# Mutating a nanobody against an endospore appendages core domain

The target is an endospore appendages core domain-containing protein from Legionellaceae, possibly just one domain of it.

Target sequence: MMKQLNILFLTISMLFTAHQAQAMNLDLAPKGDKVLTNNTMWTIHATCHIHASSAKKTIKIHGVKNNSQVNGKSLNAGQTTSMTVYAEKTVQVTAEPGAQVSIMNLSNEAVQAVCST

The binder is a nanobody, numbered sequentially along its chain rather than by an antibody scheme.

Starting sequence: QVQLQESGGGLVQAGGSLRLSCAASGSTSRITNMGWYRQAPGKEREFVATIALNGSTDYADSVKGRFTISRDNAKNTVYLQMNSLKPEDTAVYYCAVGSGFFSVDNDDFDYWGQGTQVTVSS

The site includes the target strand from Asp33 to Asn38, the following loop from Asn39 to Trp42, and nearby residues such as Gln22, Met24, Ile44, Lys65 and Pro97. All structures and binding effects here are computed estimates that await experimental confirmation. Each step mutates the running best, initially the starting design, and is compared with it.

## Step 1: Ala52His + Asp105Glu

Q: What is your verdict on Ala52His + Asp105Glu: a help, a hindrance, or neither for predicted binding?

A: A large hindrance, so the starting design stays. Binder Ala52 in CDR2 rests against target Asn39, while Asp105 in CDR3 forms a salt bridge with target Lys34 and hydrogen-bonds to Val35. The variant cannot be placed reliably, and this step cannot separate the mutations.

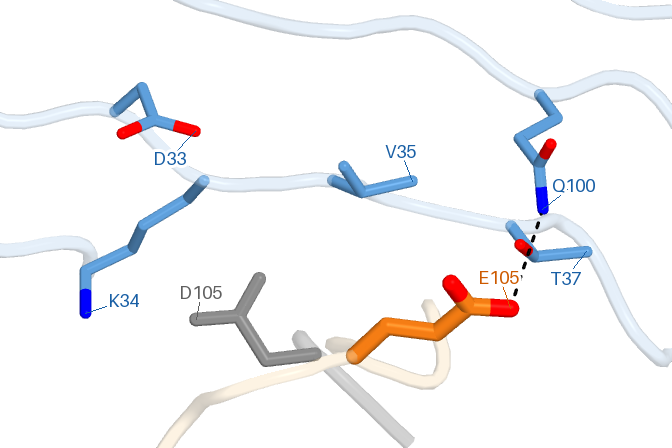
Asp105Glu near target Lys34 and Val35, with the old side chain gray, the new one orange and target residues blue. Dashes in these pictures mark polar contacts in a single prediction; the text follows the consensus of the predictions, so the two can differ.

## Step 2: Asn33Ser + Asp110Gln

Q: Is modelled complex formation favoured or disfavoured by Asn33Ser + Asp110Gln?

A: Disfavoured, and both are dropped. Binder Asn33 in CDR1 touches target Asn39, whereas Asp110 in CDR3 has no consistent contact. No dependable binding geometry emerges. Serine may be too short to reach Asn39, though the lost charge could also matter.

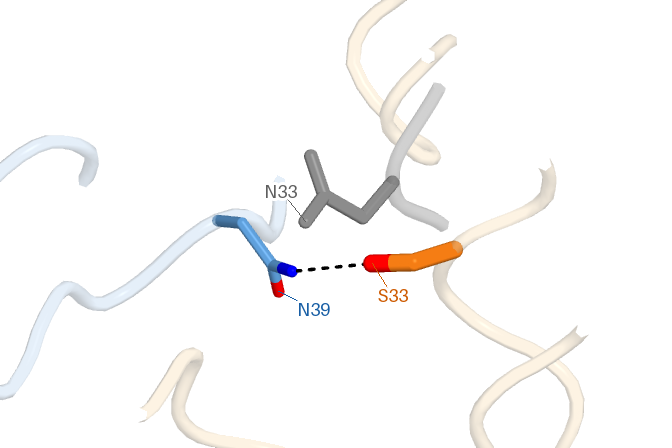
Asn33Ser beside target Asn39.

## Step 3: Thr32Leu + Phe101Tyr + Phe102Arg

Q: Estimate whether Thr32Leu + Phe101Tyr + Phe102Arg improves, impairs or maintains binding.

A: It likely impairs binding severely and is discarded. Binder Thr32 only grazes target Asn39. In CDR3, Phe101 contacts target Gln22, Thr40, Trp42 and Ile44, and Phe102 contacts Met24, Asn38 and Ile44. The variant's placement is uncertain. Charged arginine on that largely nonpolar patch is a plausible cause, but is not isolated.

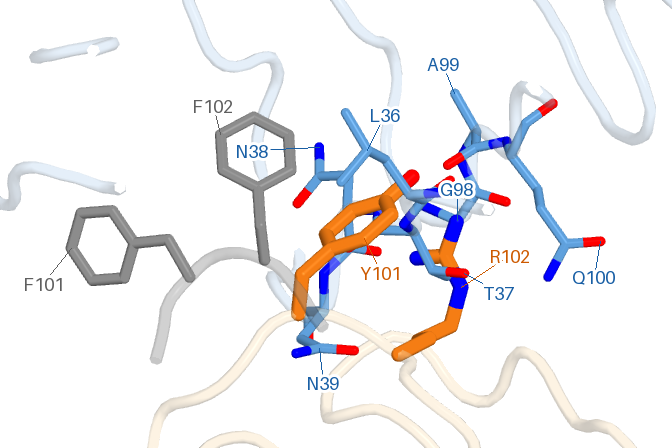
Phe101Tyr + Phe102Arg laid onto the earlier design's pose, near target Thr37, Asn38 and Asn39.

## Step 4: Asp105Glu

Q: Suppose Asp105Glu alone is introduced. What happens to predicted binding?

A: It weakens greatly, so Asp105 stays. Glutamate keeps the charge but adds a methylene, and no reliable pose remains. Aspartate's shorter reach probably lets it pair with target Lys34 while bonding to the Val35 backbone. This mutation could by itself account for step 1.

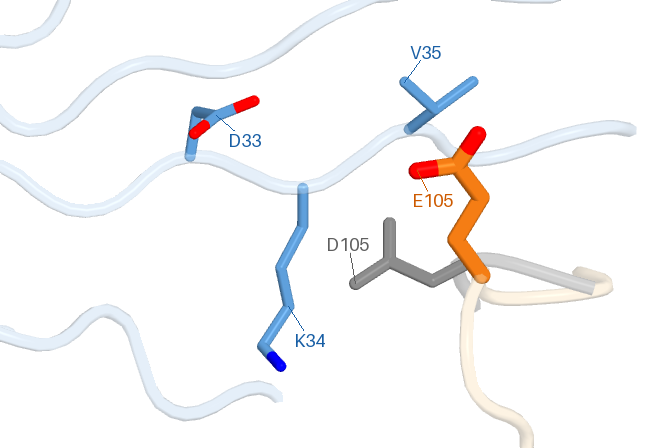
Asp105Glu beside target Asp33, Lys34 and Val35.

## Step 5: Ser99Asp + Phe102Tyr

Q: Is Ser99Asp + Phe102Tyr a help, a hindrance, or neither for predicted binding?

A: A major hindrance, and it is set aside. Binder Ser99 in CDR3 bonds through its backbone to target Gln22, and Phe102 lies against target Met24 and Ile44. The variant has no convincing pose. The added charge or hydroxyl may shed water without finding a partner.

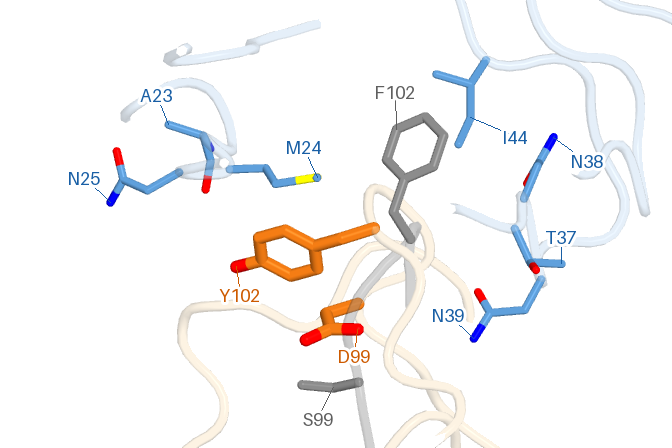
Ser99Asp + Phe102Tyr near target Met24, Asn38 and Ile44.

## Step 6: Leu53Ala + Asn54Ser

Q: Does the prediction favour or disfavour complex formation with Leu53Ala + Asn54Ser?

A: It favours it, and this becomes the running best. In CDR2, Ala53 keeps the backbone hydrogen bond to target Asn39 and contact with Met41, but loses Thr40. Ser54 still touches target Pro97, giving up Met41 and the bond to Pro97's backbone. Elsewhere, binder Phe101 reaches target Gln20 and binder Asp108 bonds to Asn39. Smaller side chains may let the loops settle better.

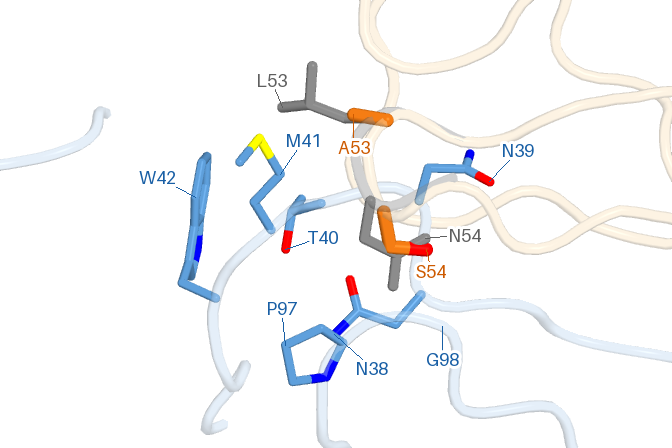
Leu53Ala + Asn54Ser near target Asn39, Met41 and Pro97.

## Step 7: Ala52Leu + Ala53His

Q: Estimate whether Ala52Leu + Ala53His improves, impairs or maintains binding.

A: It likely maintains binding and is not adopted. Binder Leu52 still touches target Asn39, and His53 touches Met41 but loses the backbone bond to Asn39. Binder Phe102 gains a bond to Asn39, perhaps offsetting this and lost contacts with target Pro97, Gln22 and Ile44.

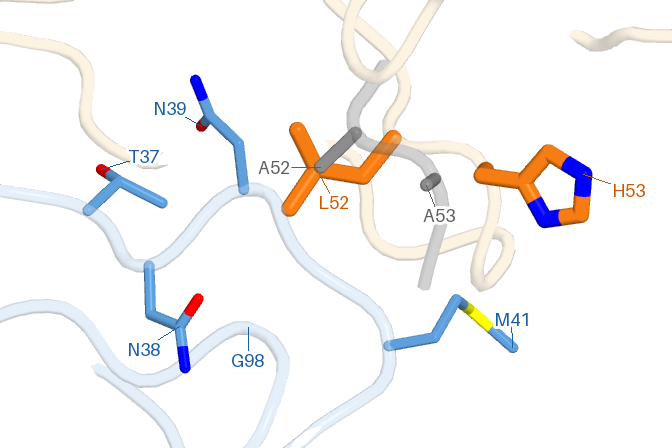
Ala52Leu + Ala53His near target Asn39 and Met41.

## Step 8: Asn33Ser + Ser54Phe + Ser99Leu

Q: Suppose the binder receives Asn33Ser + Ser54Phe + Ser99Leu. How does predicted binding respond?

A: It weakens sharply, so none is kept. The original residues meet target Asn39, Pro97 and Gln22, respectively, and the variant cannot be positioned with confidence. Phenylalanine may crowd Pro97, but Asn33Ser also features in the setback at step 2.

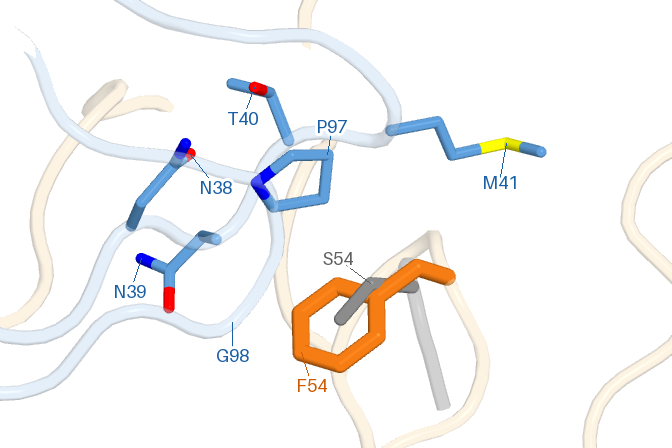
Ser54Phe near target Met41, Pro97 and Gly98.

## Step 9: Ala53Pro

Q: Your verdict on Ala53Pro: a help, a hindrance, or neither for modelled binding?

A: A large hindrance, so Ala53 stays. Its backbone bonds to that of target Asn39, and its side chain touches Met41. With proline, no trustworthy pose is found. Proline lacks an amide hydrogen and restricts the backbone, either of which could disrupt that pairing.

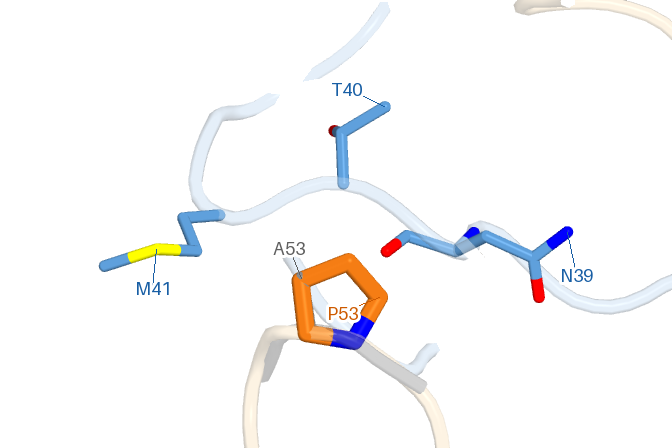
Ala53Pro laid onto the earlier design's pose, beside target Asn39, Thr40 and Met41.

## Step 10: Ser29Phe + Ala53Leu + Ser99Leu

Q: Is predicted complex formation favoured or disfavoured by Ser29Phe + Ala53Leu + Ser99Leu?

A: Disfavoured, and the running best stands. Binder Phe29 in CDR1 newly touches target Thr17, while Leu53 and Leu99 preserve their predecessors' contacts. New bonds form to target Asn39 and Lys65, but binder Thr32, Ser54 and Phe101 lose their packing against target Asn39, Pro97 and Gln20, respectively. Added bulk may shift the loops.

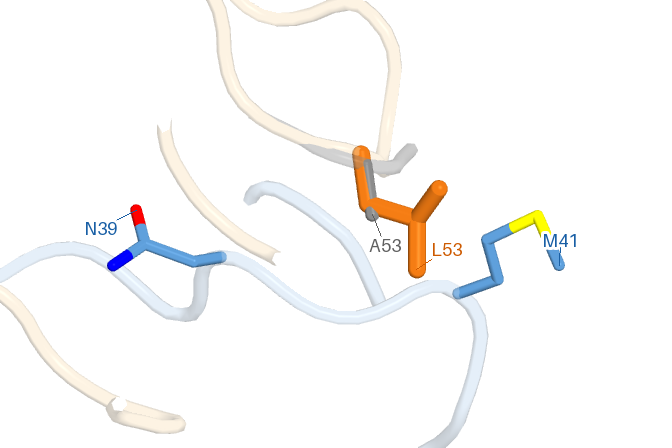
Ala53Leu beside target Asn39 and Met41.

## Step 11: Ser29Leu + Asp58Ser

Q: Estimate whether Ser29Leu + Asp58Ser improves, impairs or maintains binding.

A: It likely maintains binding and is not carried forward. Binder position 29 stays clear of the target. In CDR2, Ser58 bonds to target Gln100, which Asp58 only brushes. Contacts with target Gly98 and Thr117 appear, while binder Asp108 loses its bond to Asn39, so the changes may cancel.

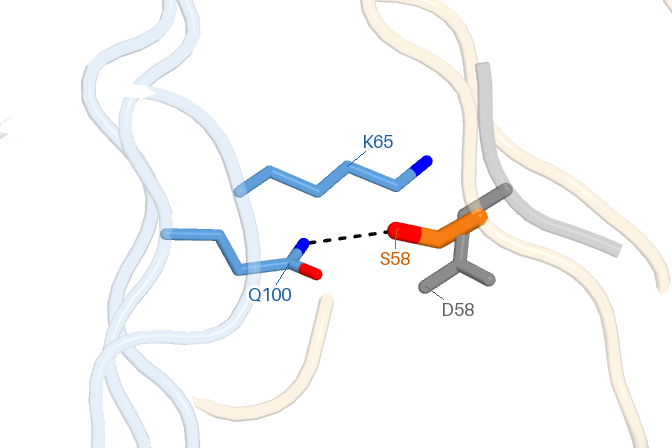
Asp58Ser near target Lys65 and Gln100.

## Step 12: Arg30Val + Ala52Leu + Val104Glu

Q: Suppose Arg30Val + Ala52Leu + Val104Glu is introduced. What happens to binding?

A: It is predicted to weaken, so all are dropped. Binder position 30 has no lasting contact, and Leu52 still touches target Asn39. Glu104 in CDR3 adds a salt bridge to target Lys34 and contacts with Met24 and Leu36. However, binder Ala53 and Ser99 lose their backbone bonds to target Asn39 and Gln22. A carboxylate may also sit poorly beside methionine and leucine.

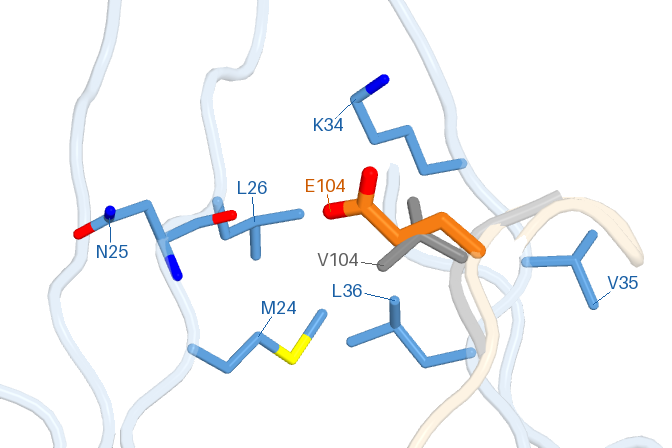
Val104Glu near target Met24, Lys34 and Leu36.

## Step 13: Arg30Leu + Thr57Tyr

Q: Is Arg30Leu + Thr57Tyr a help, a hindrance, or neither for predicted binding?

A: Neither, really, and the running best stays. Binder position 30 again lacks a stable contact. In CDR2, Tyr57 keeps threonine's hydrogen bond to target Lys65. That bond uses the binder's backbone, which may explain the tolerance for a different side chain.

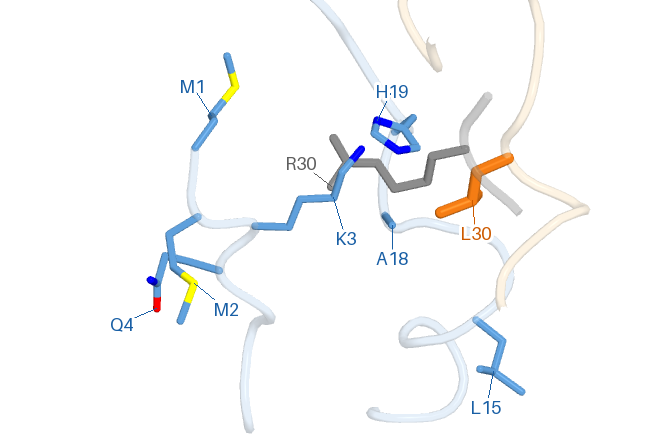
Arg30Leu with target Leu15, Ala18 and His19.

## Step 14: Gly100Lys

Q: Is modelled complex formation favoured or disfavoured by Gly100Lys?

A: Favoured, and Lys100 joins the running best. This CDR3 position keeps its backbone bond to target Asn39, while binder Asp108 loses its own bond to that residue. The contacts do not explain the gain. Replacing flexible glycine may help the loop hold its shape.

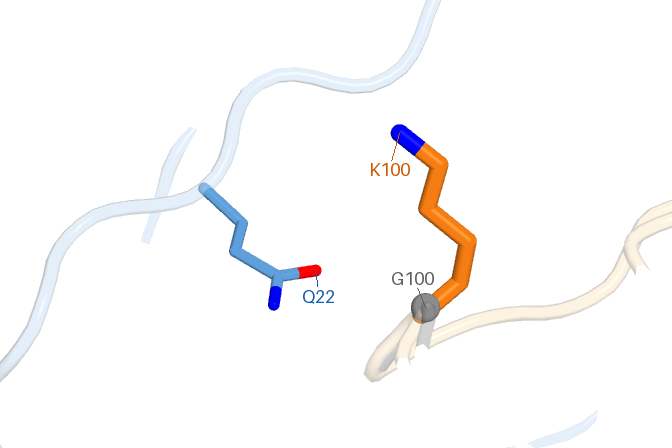
Gly100Lys near target Gln22.

## Step 15: Ala52Lys + Ser54Leu

Q: Estimate whether Ala52Lys + Ser54Leu improves, impairs or maintains binding.

A: It likely impairs binding greatly and is discarded. Binder Lys52 bonds to target Asn39, and Leu54 adds Met41 to its Pro97 contact. Despite further gains elsewhere, binder Ala53 and Thr57 lose their backbone bonds to target Asn39 and Lys65. Bulk at position 54 may displace CDR2, consistent with steps 6 and 8.

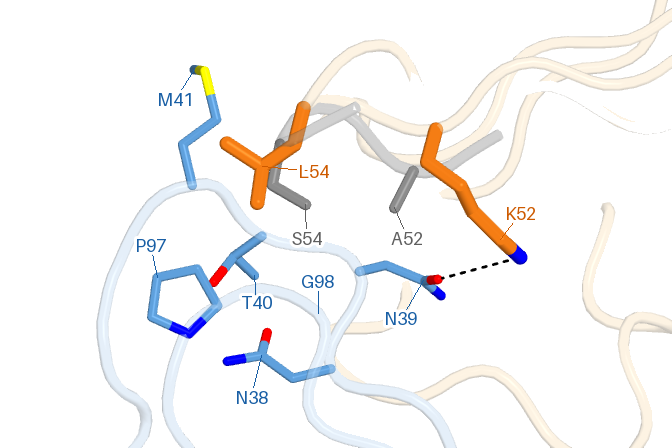
Ala52Lys + Ser54Leu near target Asn39, Met41 and Pro97.

## Step 16: Ser56Tyr + Val104Asp

Q: Suppose the binder carries Ser56Tyr + Val104Asp. What becomes of its predicted binding?

A: It weakens markedly, so neither is kept. Binder Ser56 in CDR2 lies against target Gly98, and Val104 against Lys34. The variant yields no credible pose. Tyrosine may be too large, or an acid at position 104 unsuitable, as step 12 also suggests.

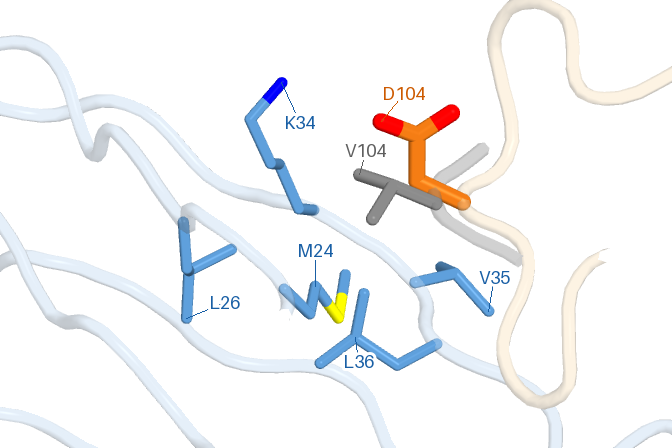
Val104Asp near target Met24, Lys34 and Leu36.

## Step 17: Arg30Lys

Q: What is your verdict on Arg30Lys: a help, a hindrance, or neither for predicted binding?

A: Neither, so Arg30 remains. In the current running best, this CDR1 arginine bonds to target Gln20, while lysine finds no regular partner. The bond therefore seems to contribute little.

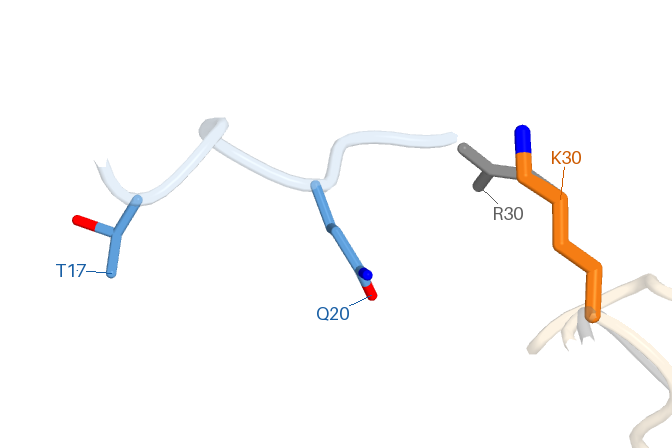
Arg30Lys near target Thr17 and Gln20.

## Step 18: Asp58Phe + Phe101Tyr + Phe102Leu

Q: Is predicted complex formation favoured or disfavoured by Asp58Phe + Phe101Tyr + Phe102Leu?

A: Strongly disfavoured, and all are dropped. Binder Asp58 now bonds to target Gln100, Phe101 lies against Trp42 and Ile44, and Phe102 spans Met24, Thr37, Asn38, Ile44 and Ala95. The variant's position is unresolved. Leucine may underfill that patch, and Phe58 cannot make a side-chain hydrogen bond.

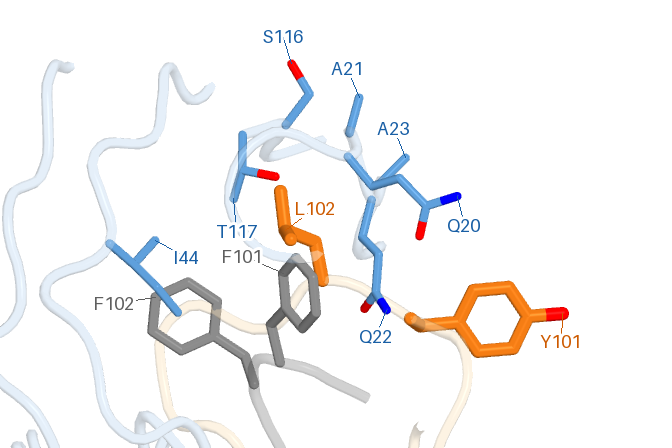
Phe101Tyr + Phe102Leu laid onto the earlier design's pose, near target Gln22, Ile44 and Thr117.

## Step 19: Ala52Arg + Phe101Tyr + Phe102Trp

Q: Estimate whether Ala52Arg + Phe101Tyr + Phe102Trp improves, impairs or maintains binding.

A: It likely improves binding and becomes the running best. Binder Arg52 bonds to target Asn39 and touches Thr37, despite approaching the like-charged Lys65. Tyr101 keeps its backbone bonds and adds a bond to target Gln20's backbone, while leaving Ile44. Trp102 retains target Met24 and Ile44, exchanging Thr37, Asn38 and Ala95 for Ala46 and Thr117. Binder Ser103 and Asp108 also gain bonds to Asn39.

The larger ring may cover the nonpolar patch better, but no mutation earns the credit alone. Tyr101's presence here suggests that its companions drive the losses in steps 3 and 18.

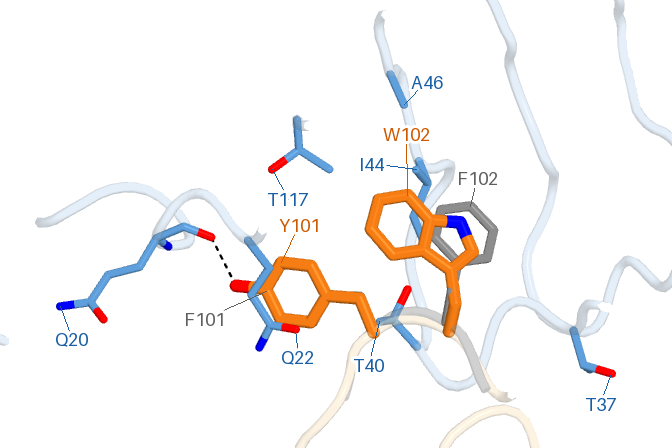
Phe101Tyr + Phe102Trp near target Gln20, Gln22, Ile44, Ala46 and Thr117.

## The final design

The overall best carries Ala52Arg + Leu53Ala + Asn54Ser + Gly100Lys + Phe101Tyr + Phe102Trp. It is predicted to bind far better than the starting design, with a confidently modelled interface.

Final sequence: QVQLQESGGGLVQAGGSLRLSCAASGSTSRITNMGWYRQAPGKEREFVATIRASGSTDYADSVKGRFTISRDNAKNTVYLQMNSLKPEDTAVYYCAVGSKYWSVDNDDFDYWGQGTQVTVSS

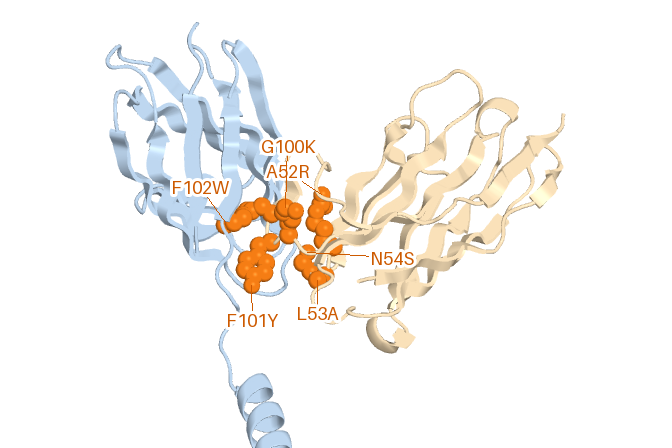
The whole final complex, with the target pale blue, the binder pale orange and side chains that differ from the start as orange spheres.

## What this target wants from a binder

The predictions favour an interface built around target Asn39, with backbone bonds from binder positions 53, 100 and 101. Binder Ser103 and Asp105 extend the pairing along target Thr37 and Val35.

The clearest side-chain preferences are aspartate at binder position 105, facing target Lys34, and lysine over glycine at 100. Combined mutations support an aromatic ring at 101, a large hydrophobic ring at 102 against target Met24 and Ile44, and valine at 104. In CDR2 they support small residues at 53 and 54, with arginine accommodated at 52. Binder positions 30 and 57 appear tolerant.

The predictions argue directly against glutamate at binder position 105 and proline at 53. Less certainly, they discourage acids at 104, bulk at 54, serine at 33, aspartate or leucine at 99, and arginine, tyrosine or leucine at 102. New side-chain contacts do not ensure better predicted binding, especially when backbone hydrogen bonds are lost in exchange.